# Designing a Minibinder Against a Fructose Transporter IIB Subunit

The target is the fructose transporter subunit IIB from Bacillota, part of the phosphotransferase system, which couples sugar uptake to sugar phosphorylation. The sequence used here may be a single domain of the full protein. Every structure and every outcome below comes from computation, not from an experiment, so whether any of these designs really binds is unknown.

Target sequence: MMIVAVTGCMMGIAHSHMAAAALKKIAEGRGFQIAVEVQGGIGISYELKPEDIEKADLVIIASDIKIKKEDRFAGKPVCKVKVAEAVKQPGRVLDKGLELLNKWRKDK

The surface of interest is built mostly from two target helices. One contributes Ala14, His15, His17, Met18, Ala21, Ala22 and Lys25, and the other Ala84, Val87 and Lys88. Ser45 sits on a strand, and Gly12, Ile13, Ile42 and Tyr46 lie in loops. The site is therefore largely greasy, with small alanines between bulkier residues, histidines nearby and positive lysines toward the edge.

The binder is a minibinder of 89 residues.

Starting design: SSRAERIALFERLLAEAVEEEERKRRGRREGEERRAAVLALAVFRVIQRYGEEFVDEIVEGFVRYARRRDESEELIEQVAREVYEIFRD

This is the structural model for those sequences.
Amino acid sequence: MMIVAVTGCMMGIAHSHMAAAALKKIAEGRGFQIAVEVQGGIGISYELKPEDIEKADLVIIASDIKIKKEDRFAGKPVCKVKVAEAVKQPGRVLDKGLELLNKWRKDK
Amino acid sequence: SSRAERIALFERLLAEAVEEEERKRRGRREGEERRAAVLALAVFRVIQRYGEEFVDEIVEGFVRYARRRDESEELIEQVAREVYEIFRD
């Protein structure tokens, strides 16, 4: 399973990085592949590769702002959460995303 | 243990956590955003290990560590503020 995620925060550079680290740790601890992009005041860091986006089964957007380039995820199941939830409860965020993915697959 | 002993412990743990975060980023280009991220991730790792109820003491340990490393006061205040924005409510 391949997950892609974007974290973003307008004022707090550290917030989006903490969220990215938390999501990466929980997903890898559960045996998933994950790539995480961080969007902040100076632009995009660790920008997701197009091939990873294409392979992605699930998109997690953990952001307090409207992220850039969201149209890259068209046609994918997208789970949106706040940055603080991803930092403090990354396991719950991943559970929400997996449940959304399961429902999305059943509707096909 | 006393508050002073816990703060001293957290200062030592912050030194270890910063080293680990720096190691993960070796060879990457540097900037002020990267330094703030490294320091905040180190604080976050200690909070994850010991619990949010210790956030004030962990941040005090961080401040002591960062001052001994001659980090700018502006950066120290930024990192502390961002940590509190998540964990102090």
């Amino acid at each position: 399973m391949m997950i892609v995620a974007v974290t973003g925060c307008m004022m707090g550079i550290a917030h989006s990085h903490m969220a990215a680290a938390a999501l990466k740790k929980i997903a890898e601890g559960r045996g998933f592949q994950i790539a995480v992009e961080v969007q902040g005041g100076i632009g995009i860091s660790y920008e997701l590769k197009p091939e990873d986006i294409e392979k992605a089964d699930l998109v997690i957007i953990a952001s307090d702002i409207k992220i850039k380039k969201e149209d890259r995820f068209a046609g994918k199941p997208v789970c949106k959460v706040k940055v603080a939830e991803a930092v403090k409860q990354p396991g719950r965020v991943l559970d929400k995303g997996l449940e959304l993915l399961n429902k999305w697959r059943k509707d096909k | 243990s006393s508050r002073a002993e816990r703060i001293a412990l957290f200062e030592r743990l912050l030194a270890e956590a910063v080293e680990e975060e720096e190691r993960k980023r070796r060879g990457r280009r540097e900037g002020e955003e990267r330094r703030a991220a490294v320091l905040a991730l180190a604080v976050f790792r200690v909070i994850q290990r010991y619990g949010e109820e210790f956030v004030d003491e962990i941040v005090e340990g961080f401040v002591r560590y960062a001052r001994r490393r001659d980090e700018s006061e502006e950066l120290i205040e930024q990192v502390a503020r961002e940590v509190y924005e998540i964990f102090r409510d």

Two binder helices do most of the work. On helix 2, Glu33 touches target Ile13 and Ile42, Ala37 meets His17, Ala40 meets Ala14, Leu41 covers His17 and Met18, and Phe44 reaches Met18, Ala22 and Val87. On helix 4, the Glu82 side chain hydrogen-bonds to the target backbone at Ile13 and Ala14, while its own backbone bonds to His15. Glu85 also bonds to His15, Ile86 contacts His15, Val87 and Lys88, and Phe87 contacts Val87 and Lys88. In a loop, Glu52 forms a salt bridge with Lys88.

Each step below changes the current lead, meaning the best design so far. Try to predict each result from the mutations before reading on.

## Step 1: R28F, A40S, E52Q

This step changes two loop residues, Arg28 and Glu52, and Ala40 on helix 2. The variant is much less likely to bind, by the model, and the starting design remains the current lead. Before the change, Arg28 only grazes target Tyr46, Ala40 sits against Ala14, and Glu52 pairs with Lys88. Afterward the model settles on no reliable binding arrangement, so no new contacts can be read. Glutamine is uncharged and cannot keep the salt bridge, which may contribute, but the three mutations are not separated.

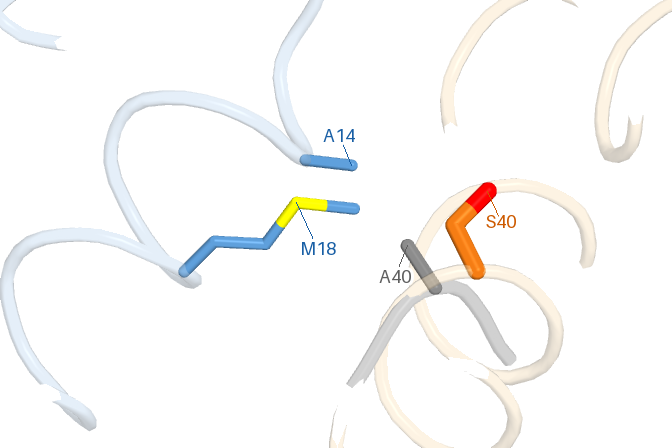
Close-up of A40S near target Ala14 and Met18, with the old side chain in gray, the new one in orange and the target's residues in blue. Dashes in these pictures mark polar contacts in a single prediction; the text counts only contacts that most of the models share.

## Step 2: E82F, I86M

Both mutations fall on helix 4. Predicted affinity is far lower, and the current lead stands. Glu82 starts with hydrogen bonds to the target backbone and contacts with Gly12 and Ala14, while Ile86 lies against His15, Val87 and Lys88. The variant has no dependable predicted pose. Phenylalanine has no polar group to replace the carboxylate's hydrogen bonds, a likely problem, though I86M may share the blame.

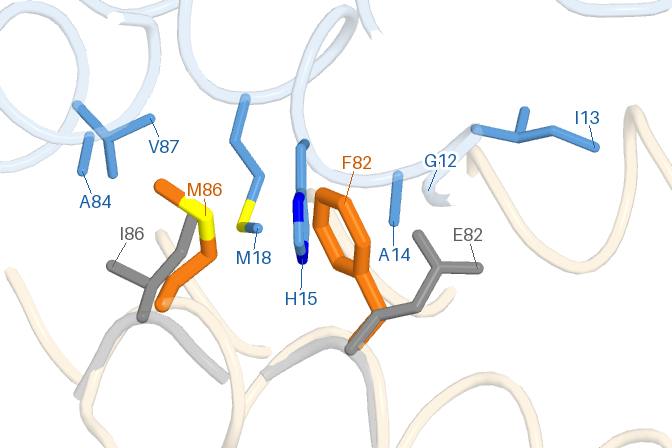
Close-up of E82F and I86M, laid onto the earlier design's pose, with target Gly12, Ile13, Ala14, His15, Met18, Ala84 and Val87.

## Step 3: F44L

Here a single residue on helix 2 changes. The calculation strongly disfavors it, and the current lead is kept. Phe44 spans target Met18, Ala22 and Val87; with leucine, the model no longer finds a trustworthy arrangement. Leucine is smaller and lacks the aromatic ring, so it may cover less of this greasy patch. Even so, a swap between two greasy residues does not obviously account for so large a drop.

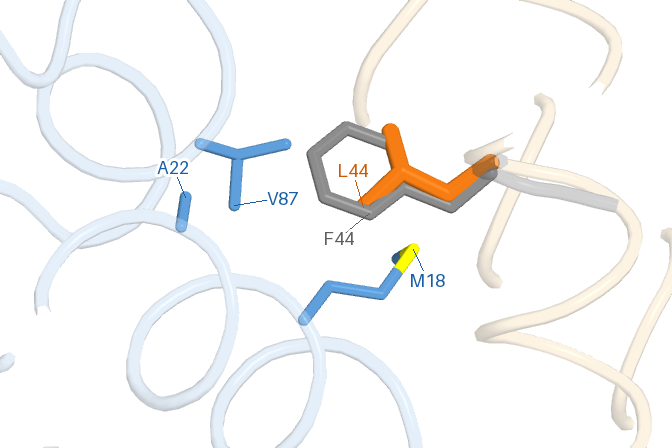
Close-up of F44L with target Met18, Ala22 and Val87.

## Step 4: A37V, E52H, E82R

One mutation is on helix 2, one in the loop and one on helix 4. Together they are predicted to diminish binding severely, so the current lead does not change. Ala37 had rested on His17, Glu52 had paired with Lys88, and Glu82 had bonded to the target backbone. None of these contacts can be traced in the variant, whose pose is unreliable. Arginine reverses the charge at position 82, and histidine gives up the firm negative charge at 52. Either could hurt, but the bundle does not show which does.

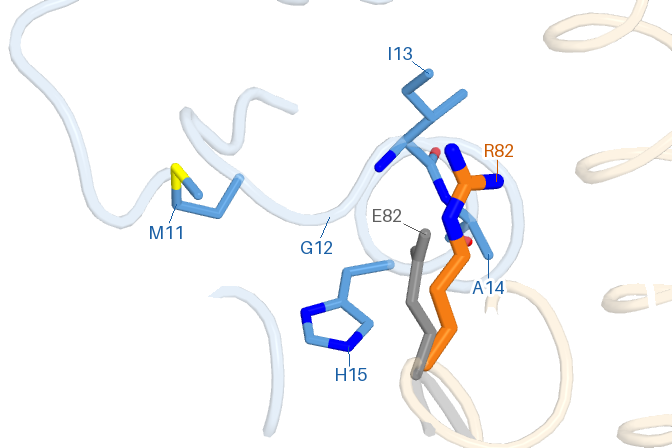
Close-up of E82R, laid onto the earlier design's pose, with target Met11, Gly12, Ile13, Ala14 and His15.

## Step 5: R25Y, F44L

The helix 2 mutation F44L returns, now beside a loop mutation, R25Y. Predicted affinity is about level with the current lead, which is retained. Tyr25 skims target His17 and Tyr46 much as Arg25 did. Leu44 keeps Met18 but loses Ala22 and Val87, while the Glu82 side chain gains a hydrogen bond to the backbone of His15. That gain may offset the lost packing. Why F44L fares so much better here than alone is not clear from the contacts.

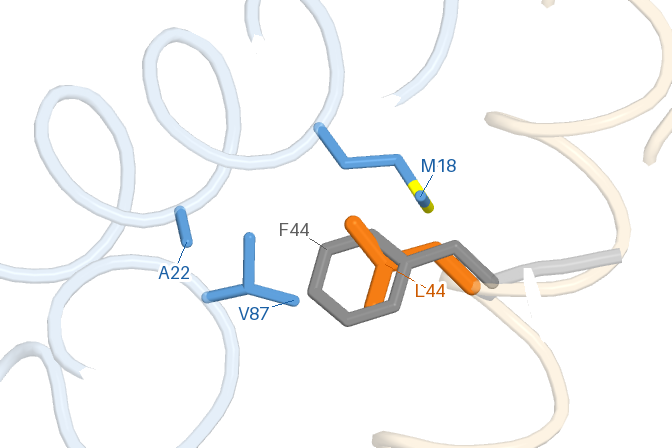
Close-up of F44L with target Met18, Ala22 and Val87.

## Step 6: E16P, F87Y

E16P lies in helix 1, away from the target, and F87Y lies on helix 4. The modelled interface deteriorates badly, and the current lead carries on. Glu16 makes no steady target contact, whereas Phe87 covers Val87 and Lys88; the variant yields no pose worth interpreting. Proline cannot supply the usual backbone hydrogen bond within a helix, so E16P may disturb the binder's own fold. The pairing leaves the effect of F87Y open.

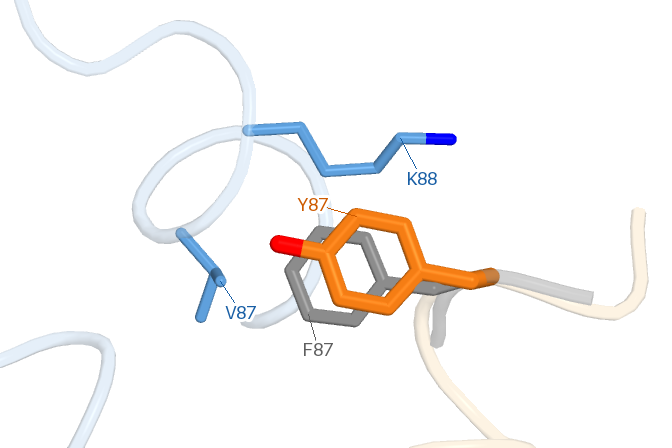
Close-up of F87Y, laid onto the earlier design's pose, with target Val87 and Lys88.

## Step 7: E52M, E82L

Two glutamates become greasy residues, one in the loop and one on helix 4. The model rates the result far less likely to bind, and the current lead holds. Glu52 had its salt bridge with Lys88, and Glu82 its hydrogen bonds to the backbone of Ile13 and Ala14. No credible arrangement replaces them. Neither methionine nor leucine carries a charge or a polar group suited to these roles, which plausibly explains the loss, although the two sites are not tested apart.

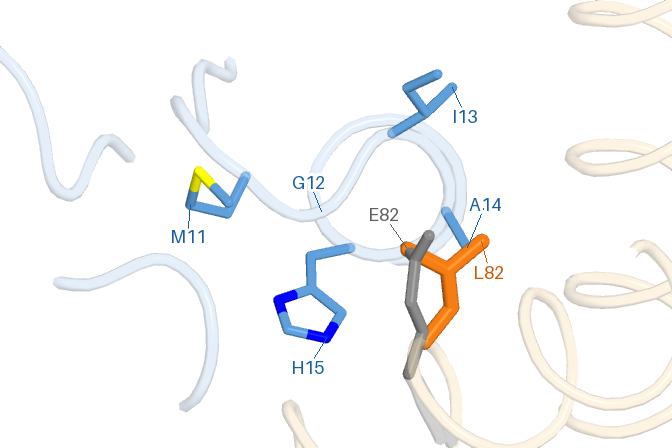
Close-up of E82L, laid onto the earlier design's pose, with target Met11, Gly12, Ile13, Ala14 and His15.

## Step 8: F44L, E52P

F44L on helix 2 is now combined with a loop proline. This pair is heavily disfavored by the calculation, leaving the current lead in place. The starting contacts of Phe44 with Met18, Ala22 and Val87, and of Glu52 with Lys88, have no readable counterpart in the variant. Proline is uncharged and cannot form the salt bridge. Still, F44L alone did just as poorly in kind, so the share due to E52P is unknown.

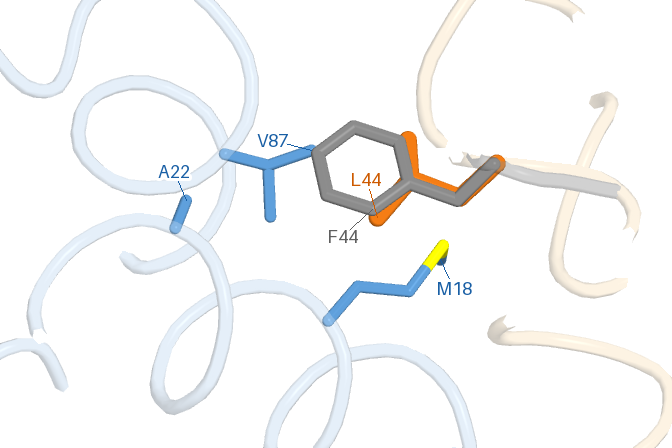
Close-up of F44L, laid onto the earlier design's pose, with target Met18, Ala22 and Val87.

## Step 9: R25L, I76V

R25L is in the loop before helix 2, and I76V is on helix 4, out of reach of the target. The variant is more likely to bind, by the model, and becomes the current lead. Leu25 merely brushes Tyr46, and Val76 still has no steady target contact. The visible gain is at the unchanged Arg28, which now rests on target Tyr46. This added contact may help, but neither mutation can be singled out.

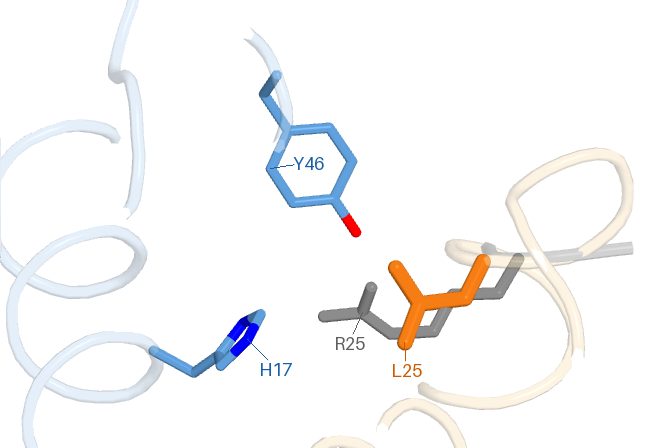
Close-up of R25L with target His17 and Tyr46.

## Step 10: A36V

A single helix 2 residue changes, facing target Ile13. Predicted affinity is higher, and the variant is carried forward as the current lead. Ala36 only grazed Ile13, while Val36 packs firmly against it. Elsewhere, Ile86 picks up Ala84 and Glu82 gives up its packing on His15. Since this mutation stands alone, the gain belongs to it, and the likely reason is that valine offers more greasy surface to isoleucine.

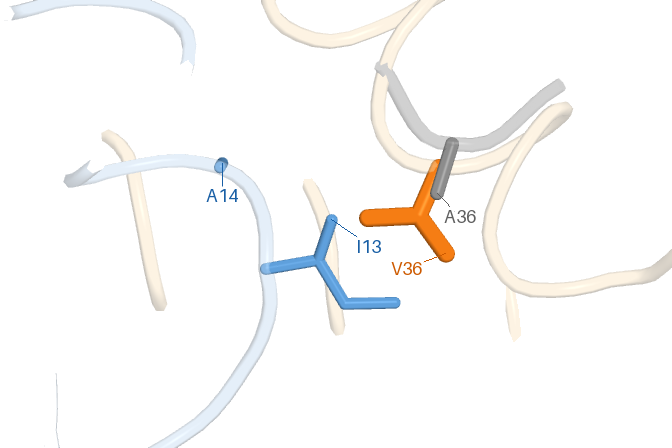
Close-up of A36V with target Ile13 and Ala14.

## Step 11: R28E, A37V

A loop residue reverses its charge, and a helix 2 alanine grows to valine. The pair is favored by the calculation and is adopted as the current lead. Glu28 still touches Tyr46, as Arg28 did, and Val37 still covers His17, as Ala37 did. Ala40 loses its contact with Ala14. The contact list therefore does not explain the improvement. Valine's larger surface against His17 is a possible source, but the mutations are not separated.

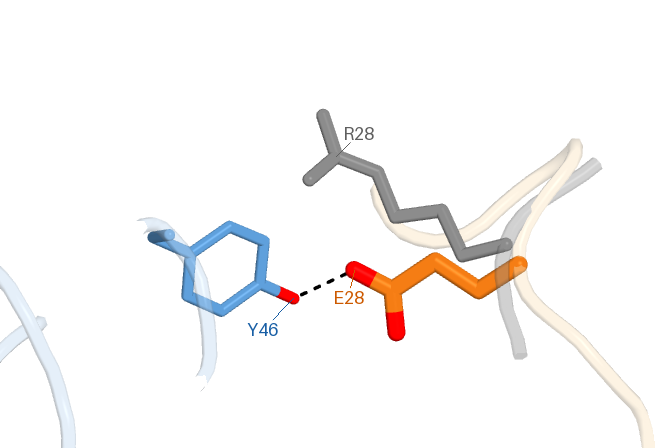
Close-up of R28E with target Tyr46.

## Step 12: L41V

This is a lone mutation in the middle of helix 2. It is predicted to diminish binding, so the current lead stays as it was. Val41 touches the same target residues as Leu41, namely His17 and Met18. The list of partners hides any difference, but valine is shorter than leucine and may fill the space less fully.

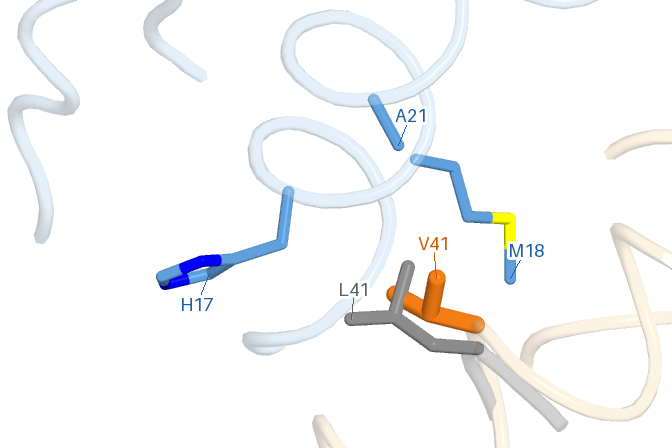
Close-up of L41V with target His17, Met18 and Ala21.

## Step 13: E28L, E30D

Both mutations sit in the loop leading into helix 2. The modelled interface improves, and this variant takes over as the current lead. Leu28 leaves Tyr46 and packs on His17 instead, while residue 30 has no steady target contact as either glutamate or aspartate. A greasy side chain may suit the face of His17 better than a charged one, though E30D came along and cannot be ruled out as a contributor.

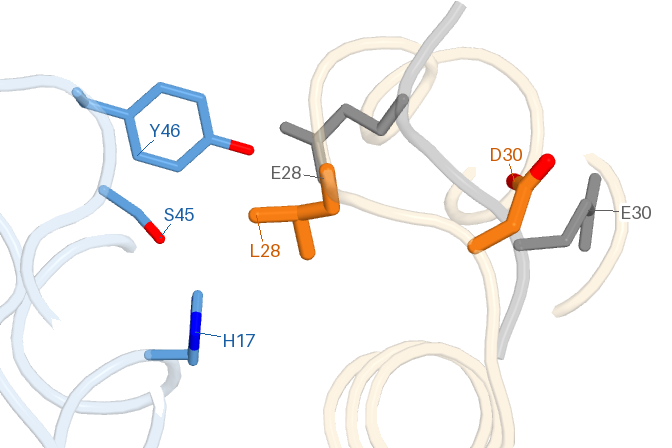
Close-up of E28L and E30D with target His17, Ser45 and Tyr46.

## Step 14: L41V, D56E

L41V is tried on the new background, with D56E on helix 3. The variant is less likely to bind, by the model, and is not kept. Val41 again reaches His17 and Met18, just as Leu41 does, and residue 56 has no steady target contact before or after. The shorter valine remains a reasonable suspect, but this pair alone cannot prove it.

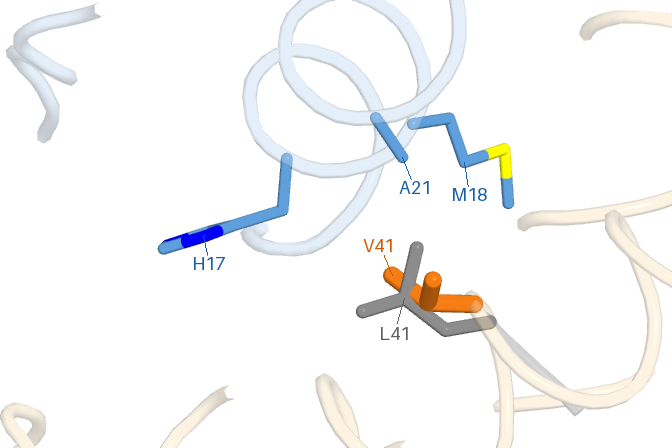
Close-up of L41V with target His17, Met18 and Ala21.

## Step 15: E33P, F44W

Two helix 2 positions change at once. Predicted affinity is lower, and the current lead is unchanged. Pro33 keeps Ile42 but loses Ile13. Trp44 holds Met18 and Ala22, gains Ala21 and loses Val87. Proline within a helix tends to disrupt it, which may matter here, but the larger tryptophan could also be at fault.

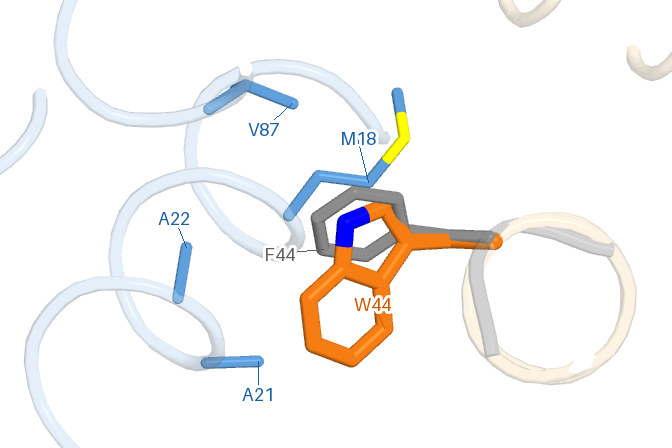
Close-up of F44W with target Met18, Ala21, Ala22 and Val87.

## Step 16: V36A, L41F

V36A restores the original alanine on helix 2, while L41F enlarges a neighbor on the same helix. The combination is strongly disfavored by the calculation, and the current lead survives. Val36 had at least grazed Ile13, and Leu41 had covered His17 and Met18; the variant has no convincing pose. Phenylalanine may be too bulky for this spot, but losing valine at 36 could also count.

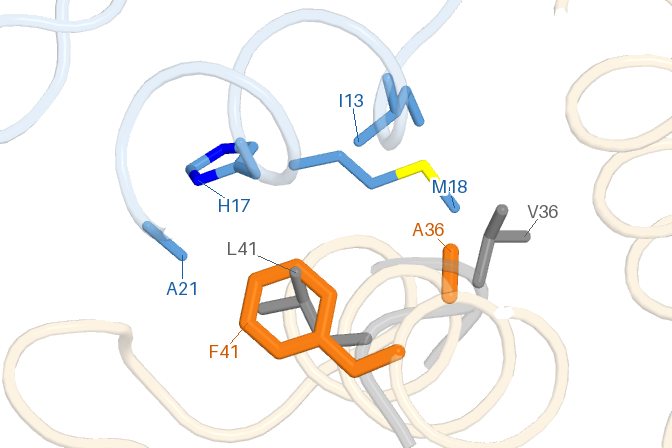
Close-up of L41F and V36A with target Ile13, His17, Met18 and Ala21.

## Step 17: L41V

L41V is now tested alone on the current lead. It is again predicted to weaken binding, and Leu41 is retained. Val41 keeps both His17 and Met18, and Glu82 even gains contact with Ile13. The extra contact does not rescue the design, so the smaller side chain at 41 remains the likeliest reason.

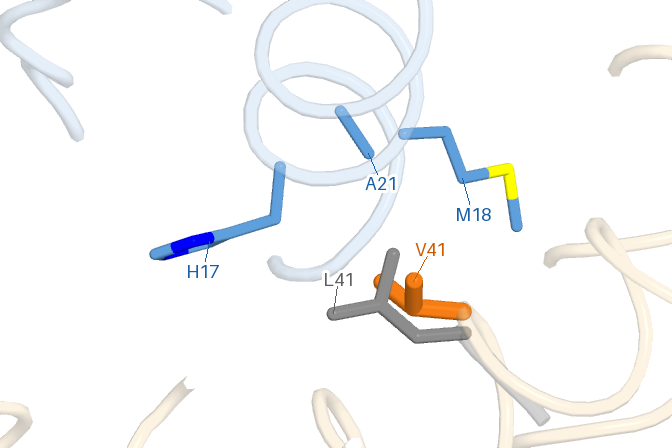
Close-up of L41V with target His17, Met18 and Ala21.

## Step 18: E32F, F44L, F87Y

Two mutations lie on helix 2 and one on helix 4. Together they are predicted to boost binding, and the variant becomes the current lead. Phe32 packs on Ile13, where Glu32 had no steady contact. Leu44 keeps only Met18, and Tyr87 still covers Val87 and Lys88. Ala40 gains Met18, Glu82 gains Ile13 and a side-chain hydrogen bond to the backbone of His15, and Leu41 lets go of His17. The new aromatic surface on Ile13 may help, but the three effects are not isolated.

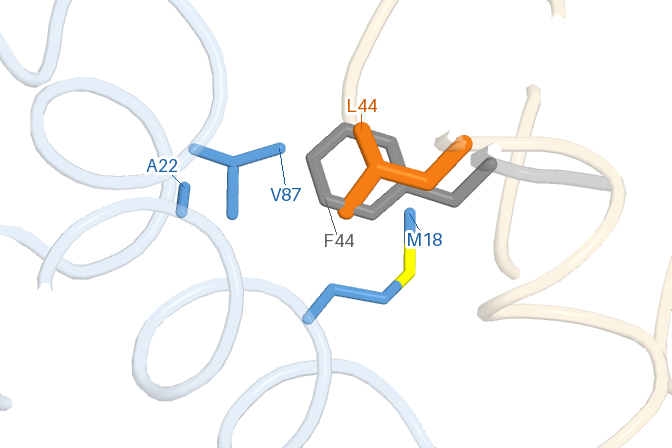
Close-up of F44L with target Met18, Ala22 and Val87.

## The final design

The last variant is the overall best, with predicted binding far better than the starting design's and a confidently modelled interface.

Final design: SSRAERIALFERLLAEAVEEEERKLRGLRDGFERRVVVLALAVLRVIQRYGEEFVDEIVEGFVRYARRRDESEELVEQVAREVYEIYRD

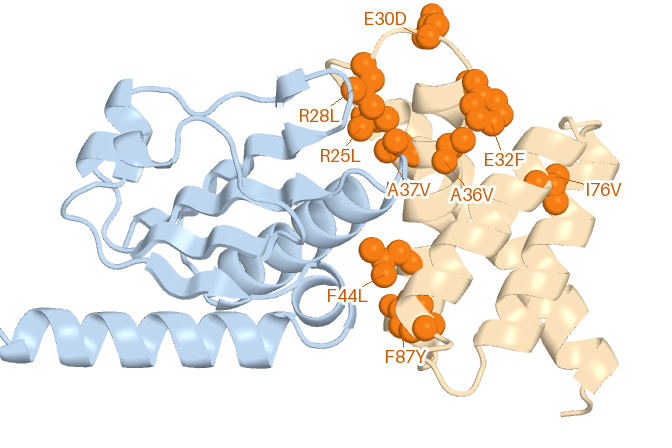
The whole final complex, with the target in pale blue, the binder in pale orange and the side chains that differ from the start as orange spheres.

## What this target wants from a binder

The predictions favor a greasy helix 2 laid over target Ile13, His17 and Met18. Position 36 gives the clearest lesson: valine beats alanine when changed alone. Position 41 favors leucine, since valine does worse every time, twice as the only change, and phenylalanine appears only in a failed pair. Valine at 37, leucine at 28 and phenylalanine at 32 all belong to improved designs, but each arrived with other mutations.

Position 44 depends on its surroundings. Leucine there ranges from very poor to part of the best design, so no fixed rule is justified. At 87, an aromatic residue seems suitable: tyrosine keeps the contacts of phenylalanine in the final design, despite an earlier failure alongside a helix proline.

Polar anchors matter at the edges. The final model keeps Glu82 bonded to the target backbone around Ile13, Ala14 and His15, Glu85 bonded to His15, and Glu52 paired with Lys88. Every replacement tried at 82 or 52 falls in a much poorer design, always in company, so keeping both glutamates is the cautious choice. Ile86, facing His15, Ala84, Val87 and Lys88, also looks worth preserving.

What to avoid follows with similar caution: trimming Leu41, giving up the acids at 52 and 82, and placing proline inside helices, where both attempts accompany poorer predictions. Finally, an unchanged contact list does not guarantee an unchanged result, as Leu41 shows.